Reshaping a minibinder for a bacterial cupredoxin

The target is a cupredoxin from the Halomonadaceae, possibly one domain of a larger protein. The site combines a face of strands and loops with a helix near the end of the chain, and the binder is a four-helix protein of 82 residues.

Target: MPLLCKSAGLRHFAWPLSILATLLSVQAQAATVSVTDTEGSPLEHAVVELYIEGTATPPATDKNIIQRDAAFHPTVTTVPTGSHVAFPNEDTTRHHVFSFSPAKVFDLELFLNETPPPIHFDQAGVVVLGCNIHDQMQAFIVVSDAPYAALTNADGTLDVPDLPEGRHHMRVWHSRMDDRQNVWWEGDISDADTLTVSLELNALTPEPPTLSPLQQRFRNATHTQQ

Starting binder: MESEEERRERRFRRRLIELLRRLRRRLEDGISDLELLNLSQDLYKAYEKDPEKAEEALDIFFENEENEDVYEAIKDFVEEEF

All structures and effects of sequence changes here are computed, not measured. Residues numbered up to 82 below are the binder's, and higher numbers are the target's. Each variant is built from, and compared with, the best design so far.

1. Gln41, in helix 2, hydrogen-bonds to the backbone of target Cys131 and His134. Is Q41L a predicted downgrade? Result: Yes, and the binder can no longer be placed reliably. Leucine's side chain cannot form hydrogen bonds, which probably costs an anchor.

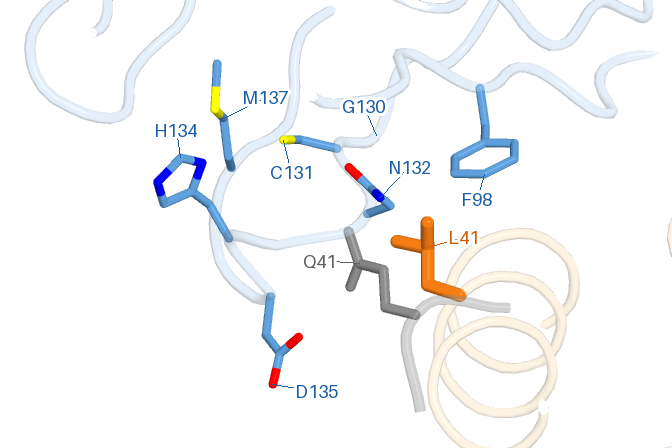
Q41L near target Cys131 and His134, with the old side chain gray, the new one orange and target residues blue. These views use one predicted model apiece and draw its polar contacts as dashes; the text follows the consensus of the predictions, so the two can differ.

2. In helix 2, Asp33 hydrogen-bonds to Ser101 and touches Val128, while Lys45 forms a salt bridge with Asp135. Is D33P with K45L predicted to be favourable or unfavourable? Result: Unfavourable, with an uncertain pose. Both polar interactions are given up, and either loss could matter.

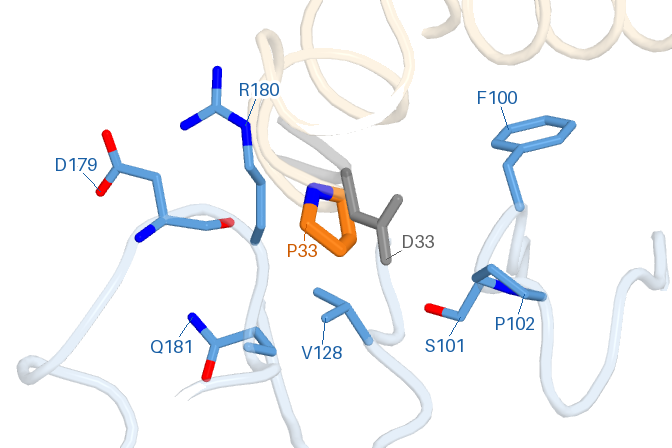
D33P overlaid on the earlier pose, near target Ser101 and Val128.

3. This variant combines L37F, D50N, F77Y and E81F. Leu37 meets Phe98, Leu129 and Gly130, Asp50 has no lasting partner, Phe77 touches Phe218 and Thr222, and Glu81 touches Thr222. Does predicted affinity rise or fall? Result: Neither. Phe37 shifts toward Met137 and Gln138, Tyr77 keeps its partners and Phe81 loses contact, so gains and losses may cancel.

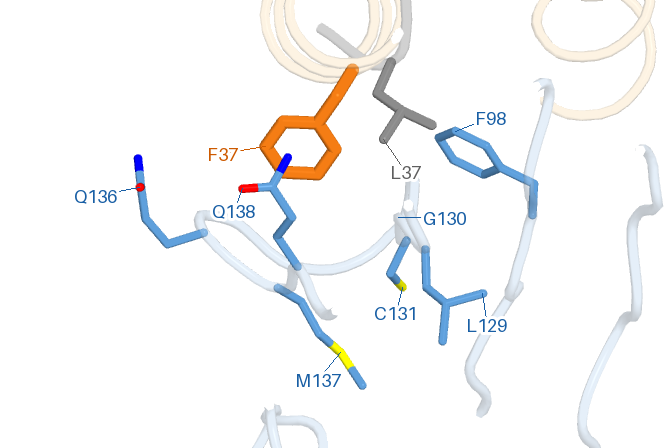
L37F among target Phe98, Gly130, Met137 and Gln138.

4. Q41M replaces the backbone-bonding glutamine, and I74V shortens a helix 4 contact with Phe218. What is the expected impact on binding? Result: Negative, most likely, and the pose is unresolved. Methionine also lacks glutamine's amide, though I74V may contribute.

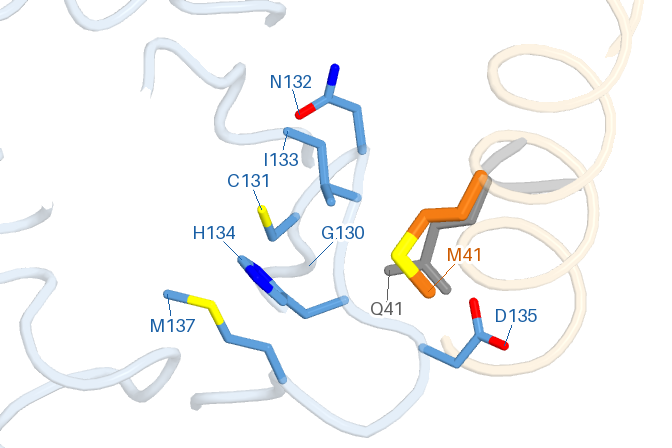
Q41M overlaid on the earlier pose, near target Cys131 and His134.

5. Next come S32E, L34H, A57Y and A73Y. Ser32 touches Asp179, Leu34 touches Val128, Ala57 grazes Phe218, and Ala73 sits against Leu214, Gln215 and Phe218. Should we expect a downgrade? Result: Yes, with no dependable placement. Crowding by the tyrosines or repulsion between Glu32 and Asp179 could be responsible.

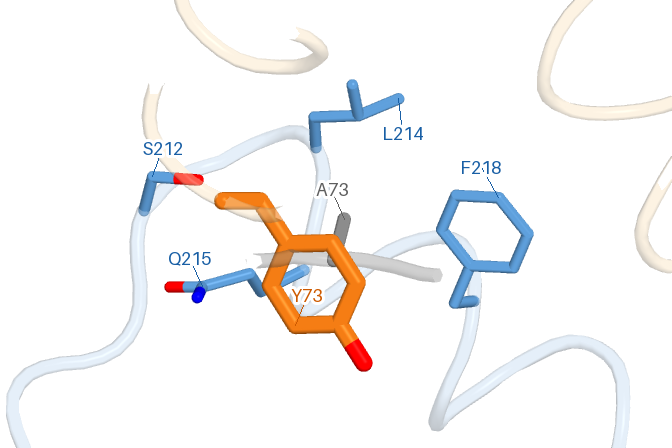
A73Y overlaid on the earlier pose, beside target Leu214, Gln215 and Phe218.

6. Ile17, in helix 1, rests against Phe100 and Asp107. Is I17Y favourable or unfavourable for modelled binding? Result: It looks neutral. Tyrosine additionally reaches His96 and Phe98, but the binder shifts and Val70 and Ala73 leave Leu214, perhaps offsetting the gain.

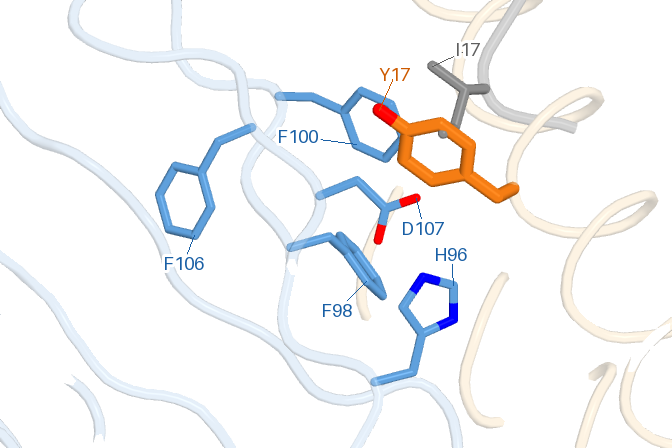
I17Y beside target His96, Phe98, Phe100 and Asp107.

7. Phe61, in helix 3, only brushes Phe218. Does F61M lose or gain predicted affinity? Result: Neither. That fits a marginal contact, although the variant's pose is too uncertain to interpret.

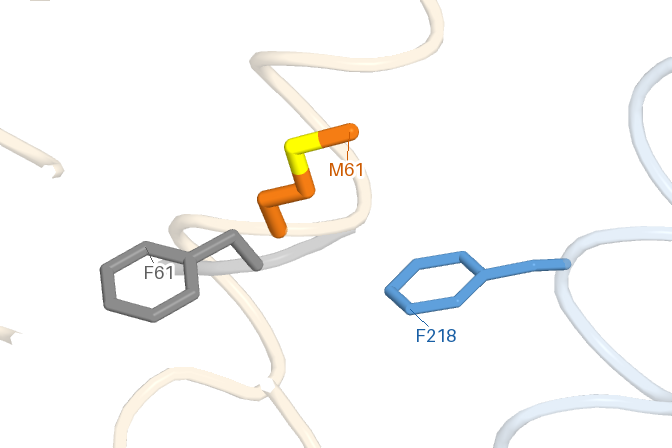
F61M near target Phe218.

8. Leu20, in helix 1, lies against Phe100, while Leu43, in helix 2, has no regular target contact. How are L20F and L43M expected to affect binding? Result: Very positively, and both are carried forward. Phe20 keeps the Phe100 contact and Leu36 joins it. Aromatic packing is a plausible reason, but Met43 could help indirectly.

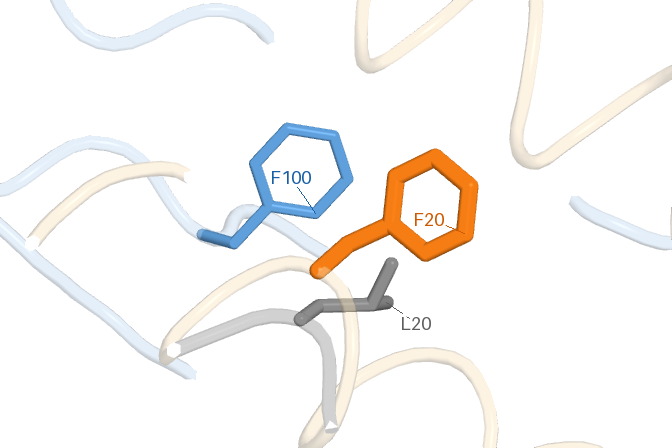
L20F beside target Phe100.

9. Ser32, in the loop before helix 2, touches Asp179. Is S32T a predicted downgrade? Result: Yes. Threonine touches both Asp179 and Arg180, so the contacts alone do not explain the decline.

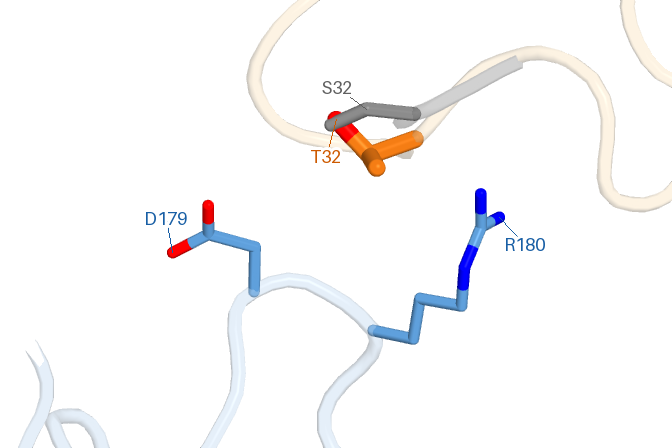
S32T near target Asp179 and Arg180, with the old binder overlaid on the new pose.

10. This variant carries R21K, A46F, N67D and E79K. Arg21 touches Val105 and Asn67 touches Leu214, while Ala46 and Glu79 lack steady partners. Is the prediction favourable or unfavourable? Result: Favourable, and all four stay. Lys21 adds a Phe100 contact, Asp67 keeps Leu214, and Lys79 approaches the oppositely charged Glu207. No single substitution can be credited.

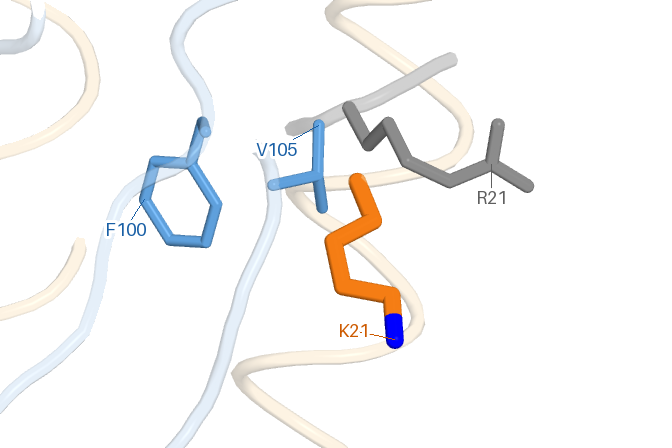
R21K beside target Phe100 and Val105.

11. In this new background, Ser32 hydrogen-bonds to Asp179 and touches Arg180. Does S32T lose or gain predicted affinity here? Result: It loses a great deal. Threonine touches both residues without that hydrogen bond, and backbone bonds from Gly30 and Asp33 disappear. Both tests suggest that a branched side chain fits this loop poorly.

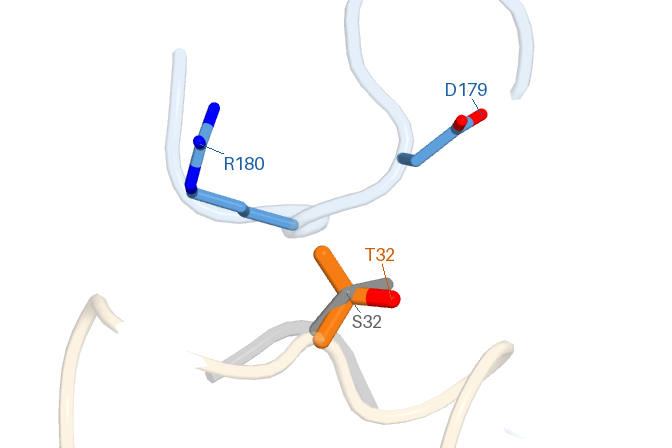
S32T beside target Asp179 and Arg180.

12. Leu37, in helix 2, now contacts Phe98, Val128, Leu129, Gly130 and Gln138. What impact is predicted for L37V? Result: Positive, and it is kept. Valine retains Phe98, Val128 and Gln138, while the bonds around Asp179 rearrange. The smaller side chain may seat the helix better, although phenylalanine was tolerated in variant 3.

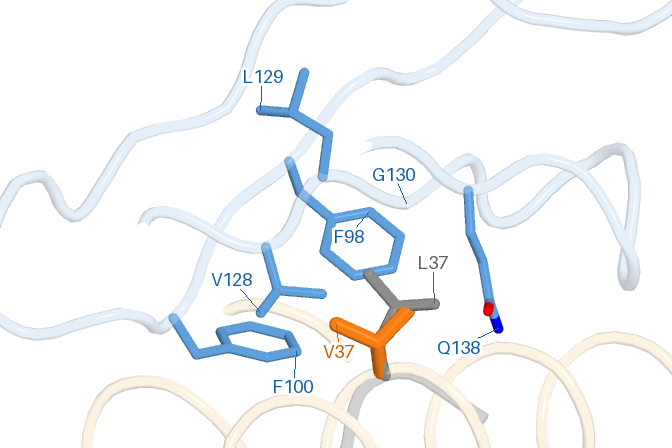
L37V among target Phe98, Val128 and Gln138.

13. Now come R10Y, R24K, L36M and A57V. Arg10 skims Glu109, Arg24 touches Phe100 and Pro102, Leu36 touches Phe100, and Ala57 touches Phe218. Should we expect a downgrade? Result: Yes, a large one. Tyr10, Met36 and Val57 keep their partners, but Lys24 loses Phe100 and Arg14 loses its salt bridge with Glu109. Either loss may contribute.

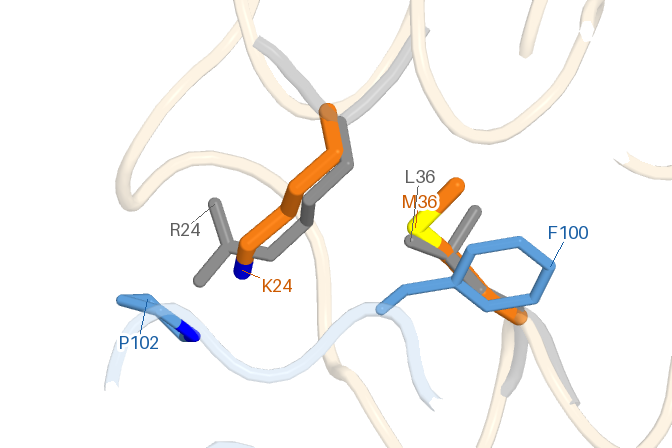
R24K and L36M near target Phe100 and Pro102.

14. Arg14 and Lys45 form salt bridges with Glu109 and Asp135, Glu72 bonds to Gln215 through its backbone, and Phe77 meets Phe218. Are R14F, K45E, E72I and F77Q together predicted to help or hurt? Result: They hurt badly. Ile72 and Gln77 hold their contacts, but both salt bridges vanish and Glu45 faces the like-charged Asp135, a likely penalty.

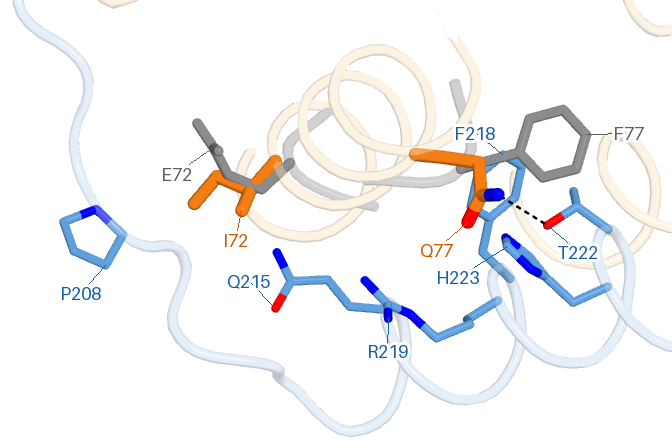
F77Q and E72I near target Gln215 and Phe218.

15. Lys75, in helix 4, has no persistent target contact at this stage. Does K75I lose or gain predicted affinity? Result: It loses heavily. Isoleucine finds no partner either, yet Ala57 and Phe61 leave Phe218, and Asp69 leaves Ser212. The effect seems indirect, and its cause is unclear.

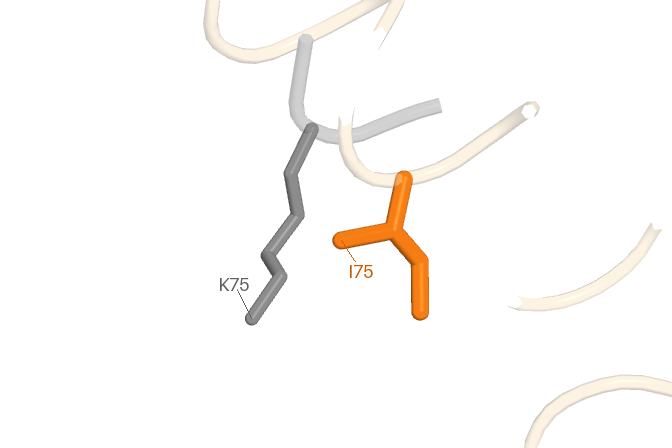
K75I, with no target residue near enough to draw.

16. Arg26 has no regular partner, Lys45 and Lys79 pair with Asp135 and Glu207, and Ala73 sits against Leu214 and Gln215. What is the expected impact of R26I, K45N, A73K and K79E? Result: Strongly negative. The binder shifts, Asn45 offers Asp135 only a hydrogen bond, and Lys73 and Glu79 lose contact. Lost charge pairing and added bulk at position 73 are both suspects.

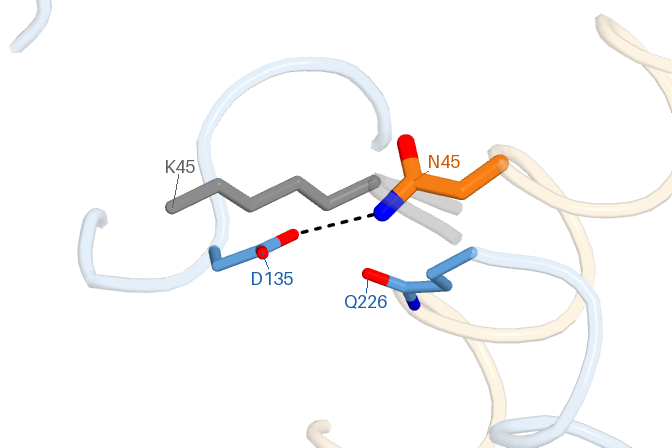
K45N near target Asp135 and Gln226.

17. This variant combines R14Y, L36W, Q41Y and E80Y. Arg14 and Glu80 pair with Glu109 and Arg219, Leu36 touches Phe100, and Gln41 bonds to Gln138 and the backbone of Cys131, His134 and Met137. Is it a predicted downgrade? Result: Yes, a steep one. Trp36 keeps Phe100, but both salt bridges go, and Tyr41 trades glutamine's network for a bond to the Ile133 backbone. These polar losses probably outweigh the new packing.

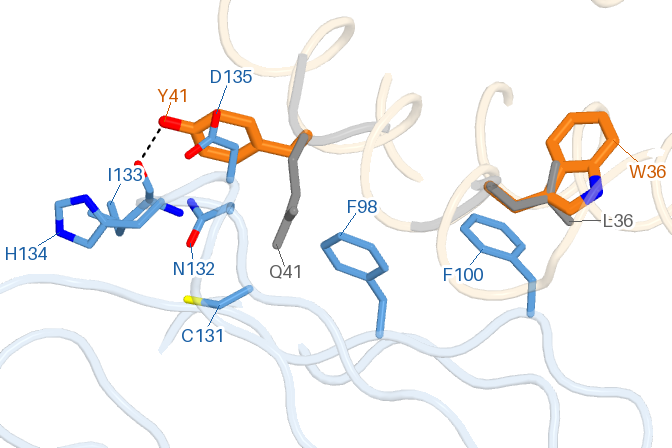
Q41Y and L36W near target Phe100, Cys131, Ile133 and His134.

The best design overall is variant 12, carrying L20F, R21K, L37V, L43M, A46F, N67D and E79K. It is predicted to bind far better than the start, with a confidently modelled interface.

Final binder: MESEEERRERRFRRRLIELFKRLRRRLEDGISDLELVNLSQDMYKFYEKDPEKAEEALDIFFENEEDEDVYEAIKDFVKEEF

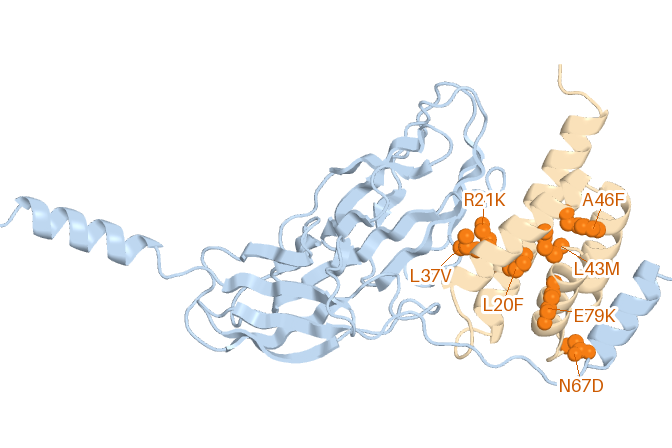
The final complex, with the target pale blue, the binder pale orange and the changed side chains as orange spheres.

The predictions favour a binder that surrounds target Phe100 with Ile17, Phe20, Leu36 and the long side chains of Lys21 and Arg24. Helix 2 does best with a compact valine at position 37 and with glutamine at 41, which bonds to the target's backbone. The preceding loop prefers serine at 32, beside Asp179.

On the target's helix, Leu214 and Phe218 are covered by mostly nonpolar residues, including Ile60, Val70, a small Ala73 and Phe77. Arg14, Lys45, Lys79 and Glu80 supply charges opposite to Glu109, Asp135, Glu207 and Arg219, though none was tested alone.

The clearest things to avoid are replacing Gln41, putting threonine at 32 and putting isoleucine at 75, even though that position lacks a steady target contact. Bulk at 73 and the removal of salt bridges also look risky, on the weaker evidence of combined substitutions.